# A helical minibinder for the Elioraea host attachment protein

An arginine stands out among the small side chains at this site on the host attachment protein from Elioraea. To one side of it lies a patch rich in alanine and glycine, and to the other a group of lysines and glutamates.

Target sequence: MPNRTTWFVIADAARAEALVKRKGVSGYETVRTWENPDVHAKAHELGEDKPGRAFDSLGPHRSAMEPRETPKEAAKKDFARELVAALEAAVTAGETQAIVLVAPPKLLGEMRALMPAGLAAAVREDHAKDYTQLPRAELFARLDEMRPVGAG

Starting binder: MSEKEFDRVFFRLFKKNNRELNEAIERAEKEGDEDSPESKLLQELRNRNWDLFQYRAHLHPDRFIKIEEEIEKESQ

Predicted structure:
């Protein structure tokens, strides 16, 4: 029987972290992390025999007839799908009943587009921000502002 | 129309709007700049569509889970 636990999920295109607040403890505890290695993939890891590939040298001067998404863009969309699937599984398993989701606007939009109804209902708040680079003390202060405080 | 029947119609419209807006956003980003006024407007419309759905989903979480399951079975 899982306890009522709110997950604060902080993400960007490269990584995500789920944190919980435990009573009597200063700060927050990390309970899950995700990494998106393909957003930083090198040419060798993605077919290095294609020198001059767009993911390393893509510029705005590319011809107008370049409609395919880059490997980096594909990796970002795949990451959103991975996060949604993991969060849905956590809700279904009873690991969390409420999610506060903080992610940059594009990642947030991608995740919203993919959320099943059960996950969408569990997301109590979402914020279009990138908190992944905040110092831990500042992050915790921001998360405290989001948390409902009981009469205690 | 019962509230459940309304929410079923509402959910179908939400999914249709969401799909069409996603397709339009992808096309706008392939053909132009992610920061173009067109792309930004489409993303705002998608946010508004989401806000409406999320408001109902927070009020009736189990209902929308069941509606989603029923609709998925219809498309088997």
């Amino acid at each position: 029987m899982p306890n009522r636990t709110t997950w604060f999920v902080i993400a960007d295109a490269a990584r995500a972290e789920a944190l919980v607040k435990r009573k009597g403890v200063s700060g927050y505890e990390t309970v899950r992390t995700w990494e998106n290695p393909d957003v930083h993939a090198k040419a060798h890891e993605l077919g290095e025999d294609k020198p001059g590939r767009a993911f390393d040298s893509l510029g705005p001067h590319r011809s107008a007839m370049e409609p395919r998404e880059t490997p980096k863009e594909a990796a970002k969309k795949d990451f959103a799908r991975e996060l949604v699937a993991a969060l849905e599984a956590a809700v279904t398993a009873g690991e969390t009943q409420a999610i506060v989701l903080v992610a940059p606007p594009k990642l947030l939009g991608e995740m919203r587009a993919l959320m099943p109804a059960g996950l969408a209902a569990a997301v109590r708040e979402d914020h279009a921000k990138d908190y992944t680079q905040l110092p831990r003390a500042e992050l915790f202060a921001r998360l405290d502002e989001m948390r409902p405080v009981g009469a205690g | 129309m019962s509230e459940k029947e309304f929410d079923r119609v509402f959910f179908r419209l939400f999914k249709k709007n969401n799909r069409e807006l996603n397709e339009a956003i992808e096309r706008a980003e392939k053909e132009g700049d992610e920061d173009s006024p067109e792309s930004k407007l489409l993303q705002e419309l998608r946010n508004r569509n989401w806000d409406l759905f999320q408001y109902r989903a927070h009020l009736h979480p189990d209902r929308f889970i069941k509606i989603e399951e029923e609709i998925e079975k219809e498309s088997q």

That arginine is target Arg112, and the three-helix binder starts with a hydrogen bond to it from Asn47. Also on helix 2, Trp50 lies against target Arg112, Met115 and Ala120, while Phe53, Ala57 and His58 cover target Ala117, Ala120 and Ala121. From helix 3, Ile65 and Glu68 meet the target between Pro116 and Gly118.

All structures and outcomes here are computed, and none has been confirmed by experiment. Each step is compared with the parent sequence, the best design up to that point, and all substitutions are in the binder.

## Step 1: Glu34→Asp/Glu68→Ile

With Glu34→Asp/Glu68→Ile, predicted affinity is much lower, and the parent sequence stays. Loop residue Glu34 only grazes target Lys106, whereas Glu68 rests against target Pro116 and Ala117 and hydrogen-bonds to the Ala117 backbone. An isoleucine side chain cannot make that bond. This is a plausible cause, but the variant has no reliable placement and the two substitutions are not separated.

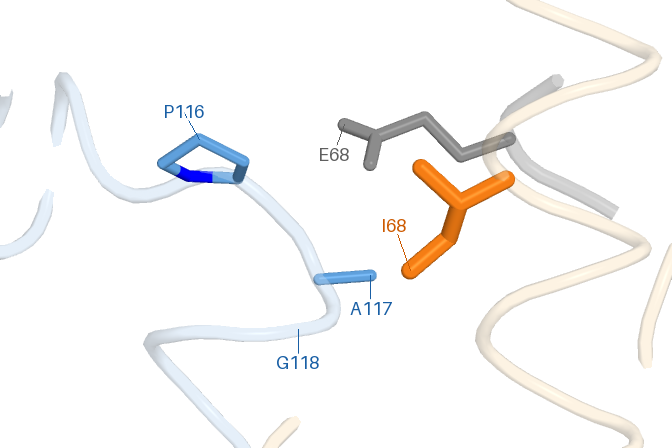
Glu68→Ile, overlaid on the parent's pose near target Pro116, Ala117 and Gly118, with the old side chain gray, the new one orange and target residues blue. These views use one predicted model apiece and draw its polar contacts as dashes; the text counts only contacts that most of the models share.

## Step 2: His58→Gln/Pro61→Ile

His58→Gln/Pro61→Ile lowers predicted affinity sharply and is dropped. His58 contacts target Ala121 and Arg124 and hydrogen-bonds to the backbone of target Val123, while Pro61, on helix 3, brushes Ala121. The variant's position is uncertain. Glutamine may fit less well than the flat imidazole ring, or removing proline may alter how helix 3 begins.

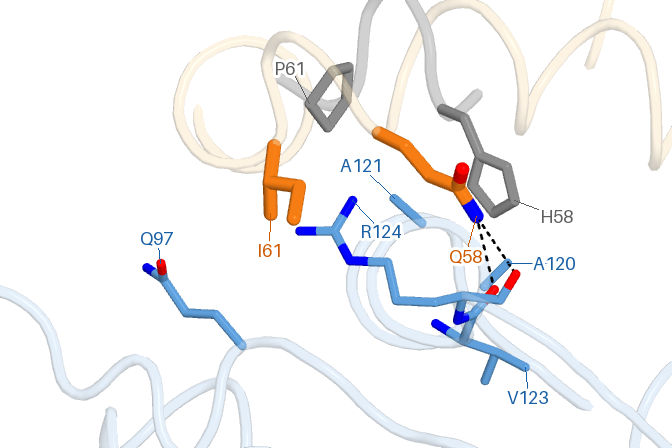
His58→Gln/Pro61→Ile beside target Ala120, Ala121, Val123 and Arg124.

## Step 3: Ala57→Ile

Ala57→Ile gives higher predicted affinity and enters the parent sequence. Alanine at this helix 2 position reaches only target Ala121, but isoleucine spans Ala117, Ala120 and Ala121. Binder Ile65 also gains contact with target Ala117. The target's methyl groups project very little, so a larger nonpolar side chain probably helps by reaching across and burying them.

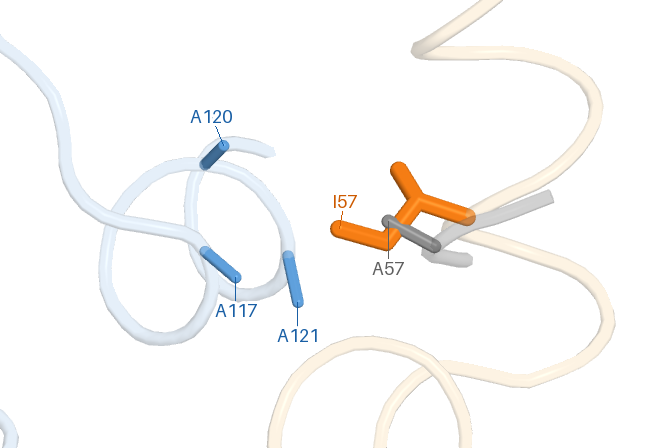
Ala57→Ile facing target Ala117, Ala120 and Ala121.

## Step 4: Pro61→Val

Predicted affinity is much lower with Pro61→Val, so proline stays. Valine turns a glancing contact with target Ala121 into a fuller one, which does not explain the loss. Proline restricts the backbone, and its role may be to set the start of helix 3 in this parent sequence.

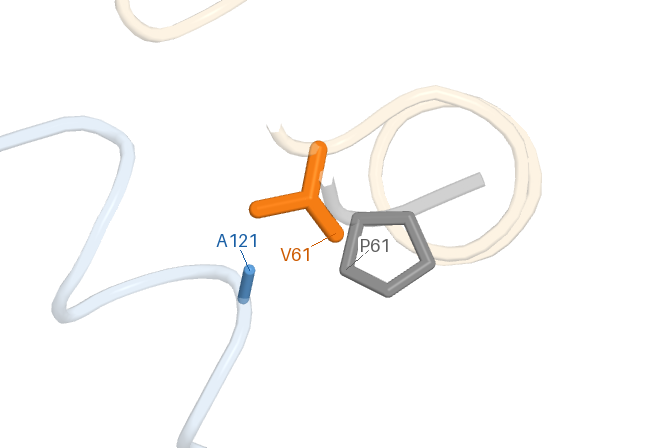
Pro61→Val next to target Ala121.

## Step 5: Lys30→Asn/Arg46→Glu/Gln54→Tyr

Lys30→Asn/Arg46→Glu/Gln54→Tyr has far lower predicted affinity and is set aside. In the parent sequence, Lys30 on helix 1 skims target Arg68 and Glu69. On helix 2, Arg46 skims target Gly109, and Gln54 hydrogen-bonds to the backbone of target Ala120. The variant removes two positive charges and exchanges an amide for a bulky ring, but it cannot be placed reliably, so the cause stays open.

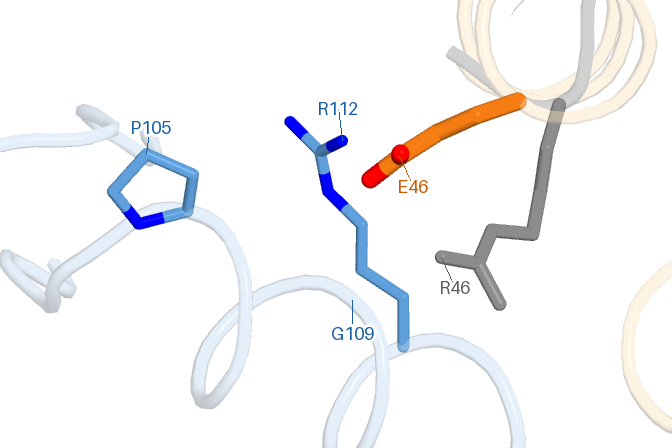
Arg46→Glu, overlaid on the parent's pose near target Pro105, Gly109 and Arg112.

## Step 6: Glu29→Arg/Phe64→Met/Glu68→Arg

After Glu29→Arg/Phe64→Met/Glu68→Arg, predicted affinity is much lower, and nothing carries forward. Glu29 on helix 1 lies against target Lys106, where arginine could be repelled. On helix 3, Phe64 has only slight contact with target Ala117, while Glu68 bonds to that residue's backbone. Arginine cannot replace a carboxylate as a hydrogen-bond acceptor. Both explanations are inferences, since no dependable complex emerges.

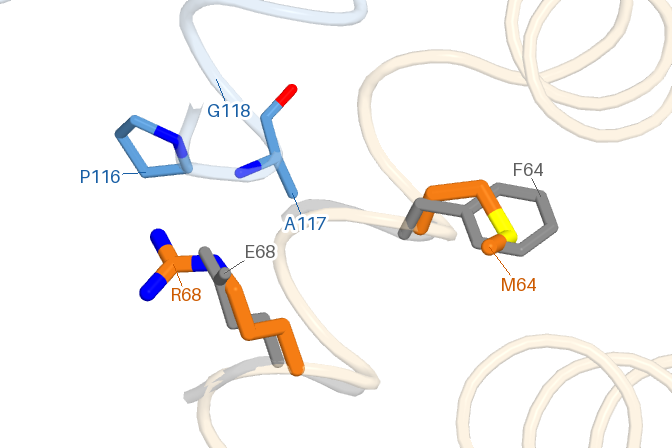
Phe64→Met/Glu68→Arg, overlaid on the parent's pose near target Pro116, Ala117 and Gly118.

## Step 7: Asn18→Thr/Ile57→Leu/His58→Arg

Predicted affinity is higher with Asn18→Thr/Ile57→Leu/His58→Arg, and all three carry forward. On helix 1, Thr18 settles against target Ala113, which asparagine hardly reaches, perhaps because threonine offers a methyl group. Leu57 keeps target Ala120 and Ala121 but gives up Ala117. Arg58 loses histidine's contact with target Ala121 and hydrogen-bonds to the backbone of both Val123 and Arg124, a natural role for a long side chain with several donors.

Elsewhere, binder Lys15 gains a bond to the target Ala113 backbone, binder Arg46 closes on target Gly109, and binder Glu26 comes near the like charge of target Glu73. No single substitution can be credited.

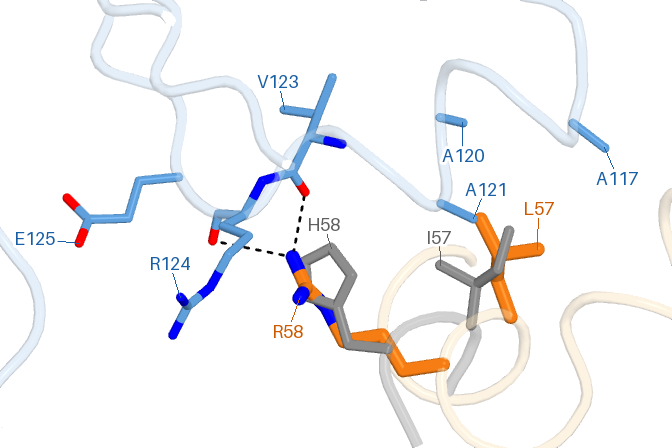
Ile57→Leu/His58→Arg beside target Ala120, Ala121, Val123 and Arg124.

## Step 8: Lys30→Tyr/Gln54→Tyr

Lys30→Tyr/Gln54→Tyr leaves predicted affinity about the same, and the parent sequence stands. Position 30 trades a salt bridge with target Glu73 for contact with target Pro67, and the backbone bond from position 54 moves from target Ala120 to Val123.

The whole binder shifts. Its Lys15 and Asn22 lose their bonds to the target backbone, its Glu34 gains a salt bridge with target Lys106, and its Glu26 sits near target Glu69 instead of Glu73. Gains and losses appear to cancel.

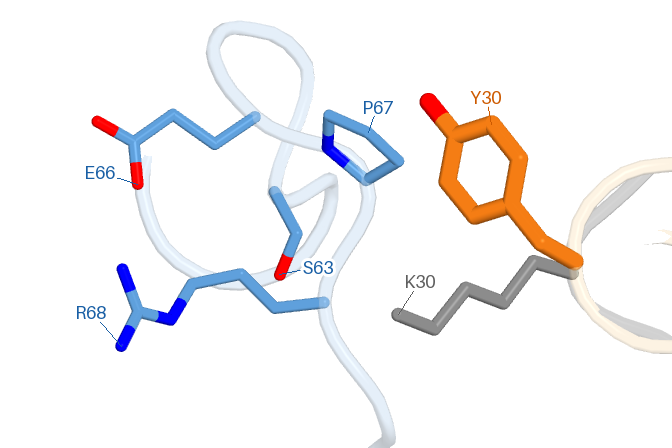
Lys30→Tyr, with the parent overlaid on the new pose near target Ser63, Glu66, Pro67 and Arg68.

## Step 9: Lys15→Ala/Thr18→Ser/Asn47→Ser

Much lower predicted affinity follows Lys15→Ala/Thr18→Ser/Asn47→Ser, which is discarded. Ala15 loses lysine's bond to the backbone of target Ala113, and Ser18, lacking threonine's methyl, scarcely meets that residue. Ser47 only brushes target Arg112, where asparagine makes a hydrogen bond. The shorter side chains probably fall short of their partners, and moving binder Glu26 away from target Glu73 does not compensate.

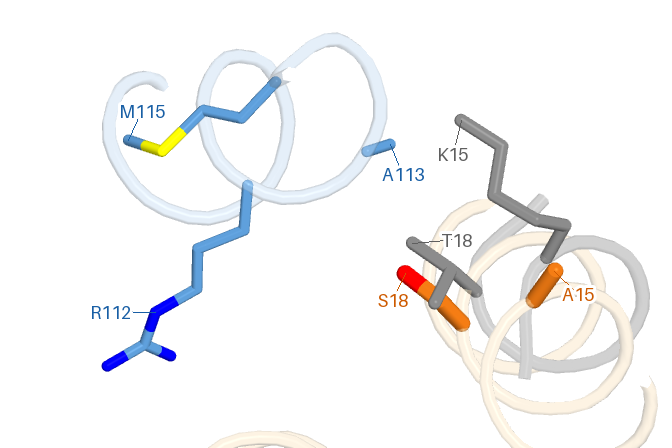
Lys15→Ala/Thr18→Ser near target Arg112, Ala113 and Met115.

## Step 10: Glu26→Gln/Lys30→Asn/Arg58→Thr

For Glu26→Gln/Lys30→Asn/Arg58→Thr, predicted affinity is far lower, and the parent sequence is kept. Neutral Gln26 removes a negative charge near target Glu73 and Glu110, but also a salt bridge with target Lys77. Asn30 loses the bridge to target Glu73, and Thr58 loses the backbone bonds to target Val123 and Arg124. Together these losses seem to outweigh any relief from repulsion.

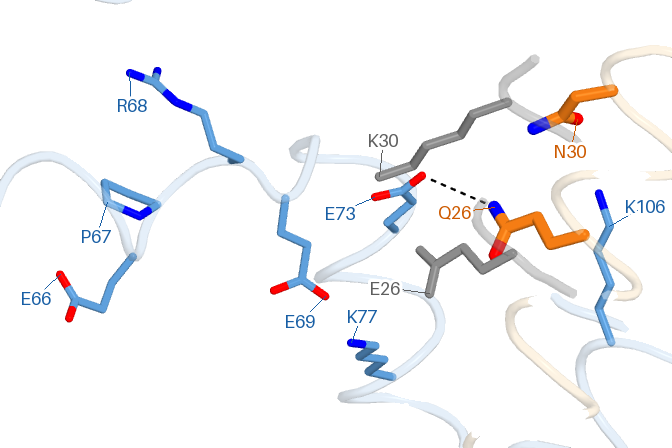
Glu26→Gln/Lys30→Asn near target Glu69, Glu73, Lys77 and Lys106.

## Step 11: Leu57→Lys

Leu57→Lys makes predicted affinity much lower, so leucine remains. Leucine covers target Ala120 and Ala121, whereas the lysine variant finds no well-defined position. The likely reason is that alanine methyl groups offer nothing to repay a charged group for losing its water. This agrees with the gain from isoleucine in step 3.

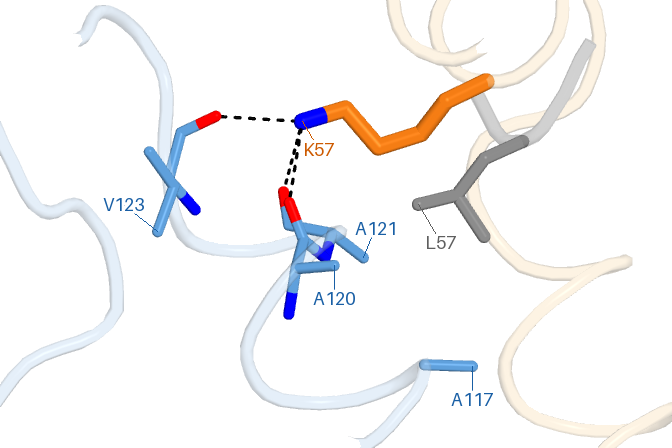
Leu57→Lys facing target Ala117, Ala120, Ala121 and Val123.

## Step 12: Lys30→Arg/Arg46→Glu

Lys30→Arg/Arg46→Glu yields higher predicted affinity and becomes the parent sequence. Arg30 preserves the salt bridge with target Glu73. Glu46 exchanges contact with target Gly109 for a salt bridge with target Arg112. That new charge pair is an appealing explanation, though Arg30 may contribute too. Arg46→Glu is also part of step 5, which shows that a group's outcome need not apply to each member.

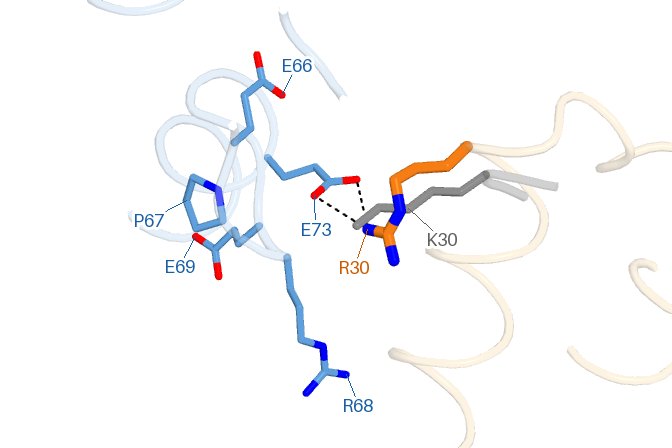
Lys30→Arg near target Glu66, Arg68, Glu69 and Glu73.

## Step 13: Asn22→Leu/Glu46→Pro/Phe64→His

Predicted affinity is lower with Asn22→Leu/Glu46→Pro/Phe64→His, and none is retained. Leu22 on helix 1 touches target Gly109 and Glu110 but lacks asparagine's bond to the Gly109 backbone. Pro46 gives up the bridge to target Arg112 and may strain helix 2. His64, like phenylalanine, only grazes target Ala117, and binder Lys15 switches its backbone bond from target Ala113 to Met115. Proline is a likely contributor, but it is not tested alone.

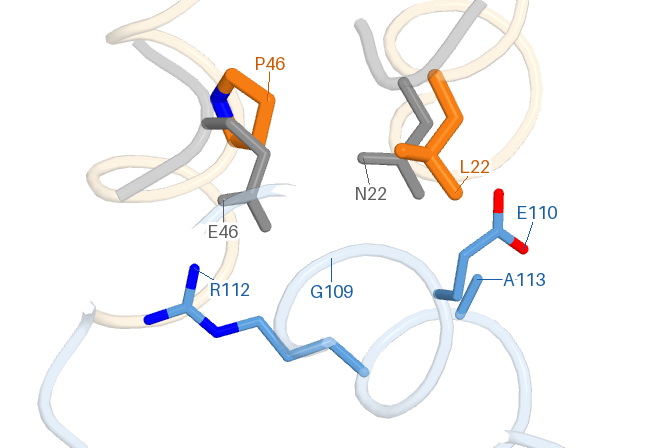
Asn22→Leu/Glu46→Pro beside target Gly109, Glu110, Arg112 and Ala113.

## Step 14: Glu26→Asp/Arg58→Tyr/Glu68→Tyr

Glu26→Asp/Arg58→Tyr/Glu68→Tyr sends predicted affinity far lower and is not kept. The variant's placement is too uncertain to read, so only the old contacts offer clues. The shorter Asp26 may not reach target Lys77. Rigid tyrosine rings may also fail to reproduce the backbone bonds from Arg58 to target Val123 and Arg124, and from Glu68 to target Ala117.

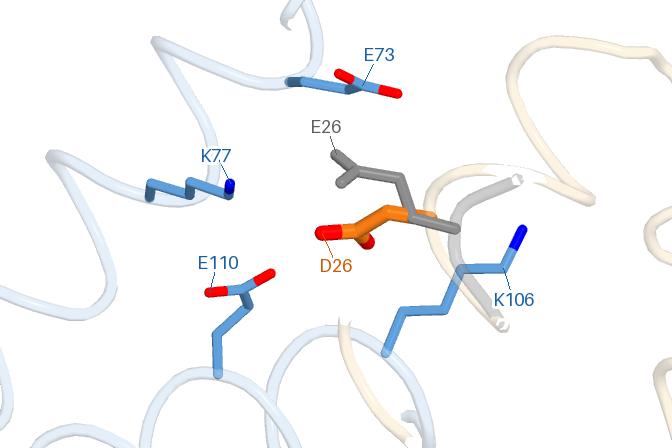
Glu26→Asp among target Glu73, Lys77, Lys106 and Glu110.

## Step 15: Phe14→Tyr/Ile65→Ser

With Phe14→Tyr/Ile65→Ser, predicted affinity is much lower, and the parent sequence holds. Ile65 covers target Ala117 and Gly118, a surface that small, polar serine probably suits poorly. Phe14 on helix 1 makes no consistent target contact, so an added hydroxyl there might act through the binder's own fold. The modelled complex is too uncertain to distinguish these possibilities.

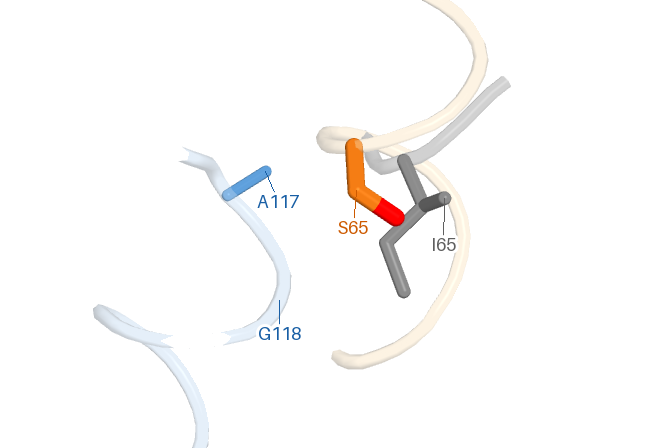
Ile65→Ser, overlaid on the parent's pose near target Ala117 and Gly118.

## Step 16: Asn22→Met

Predicted affinity is essentially unchanged by Asn22→Met, and asparagine stays. Methionine lies across target Gly109 and Glu110 without the bond to the Gly109 backbone, and binder Lys15 loses its bond to target Ala113. Broader contact may offset these losses. Leucine makes the same contacts in step 13, suggesting that the decline there comes from the other substitutions.

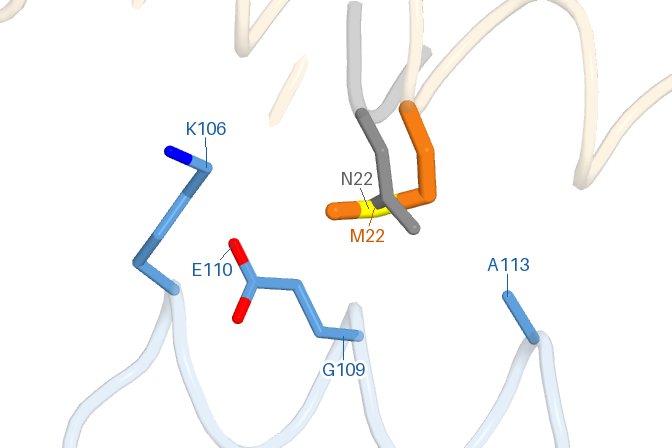
Asn22→Met beside target Lys106, Gly109, Glu110 and Ala113.

## Step 17: Glu26→Gln/Gln54→Glu/Arg58→Gln

Glu26→Gln/Gln54→Glu/Arg58→Gln has much lower predicted affinity and is dropped. Gln26 lacks the charge that pairs with target Lys77, Glu54 cannot donate a hydrogen bond to the backbone of target Ala120, and Gln58 has less reach toward target Val123 and Arg124. Any of these could matter, and there is no trustworthy arrangement of the variant to decide among them.

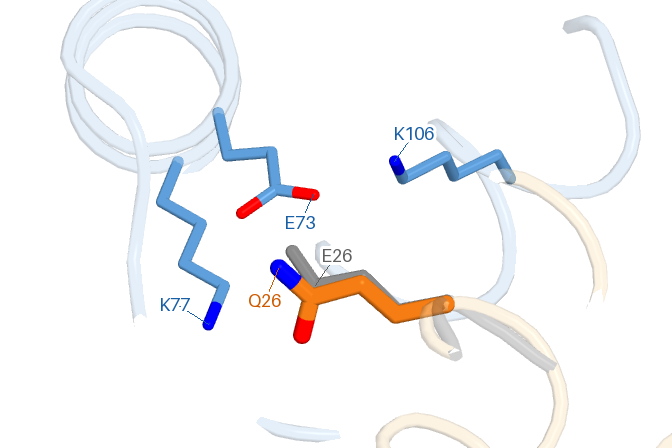
Glu26→Gln, overlaid on the parent's pose near target Glu73, Lys77 and Lys106.

## Step 18: Pro61→Val

On this parent sequence, Pro61→Val leaves predicted affinity about level and is not adopted. Valine again makes fuller contact with target Ala121 than proline does, so the contacts do not explain the contrast with step 4. The substitutions acquired since then may make the interface more tolerant of change here.

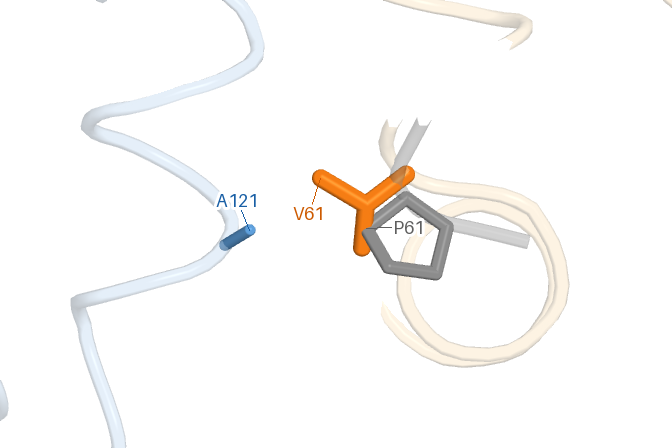
Pro61→Val next to target Ala121.

## The resulting design

The best design carries Asn18→Thr/Lys30→Arg/Arg46→Glu/Ala57→Leu/His58→Arg, accumulated through steps 3, 7 and 12. Its predicted affinity is much higher than that of the starting binder, and its interface is modelled with confidence.

Final binder: MSEKEFDRVFFRLFKKNTRELNEAIERAEREGDEDSPESKLLQELENRNWDLFQYRLRLHPDRFIKIEEEIEKESQ

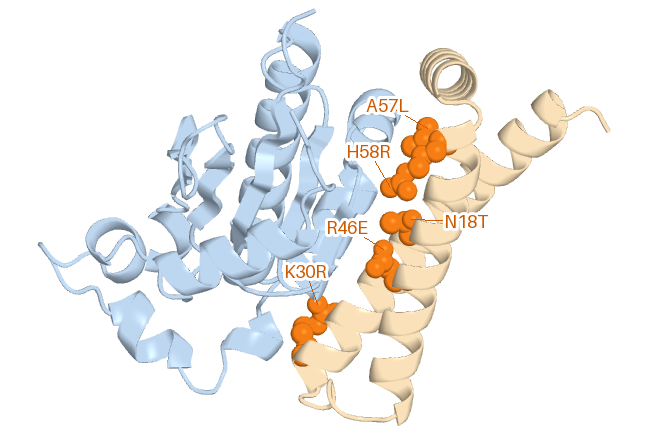
The final complex, with the target pale blue, the binder pale orange and side chains that differ from the start as orange spheres.

## What this target wants from a binder

The predictions favor nonpolar cover for the target's small residues. The clearest evidence is at binder position 57, where isoleucine improves on alanine and lysine is far worse than leucine. Binder Ile65 over target Ala117 and Gly118, and Thr18 against target Ala113, fit the same pattern. Binder Trp50 contacts target Arg112, Met115, Ala120 and Asp126, though it is never varied.

Around this patch, the favored side chains hydrogen-bond to the target's backbone: binder Arg58 to Val123 and Arg124, Glu68 to Ala117, and Gln54 to Ala120. Complementary charges complete the modelled interface. Binder Glu46 joins Asn47 at target Arg112, while binder Arg30, Glu26 and Glu29 pair with target Glu73, Lys77 and Lys106, respectively. These preferences come from grouped substitutions, so their individual weights are uncertain.

The predictions argue against charged or small polar residues over the alanine patch, proline at binder position 46, and combinations that replace Arg58 or Glu68 or shorten several contacting side chains. Binder position 22 accepts methionine, and positions 30 and 54 together accept tyrosine, without predicted gain. Proline is the safer choice at binder position 61, where tolerance of valine depends on the rest of the sequence.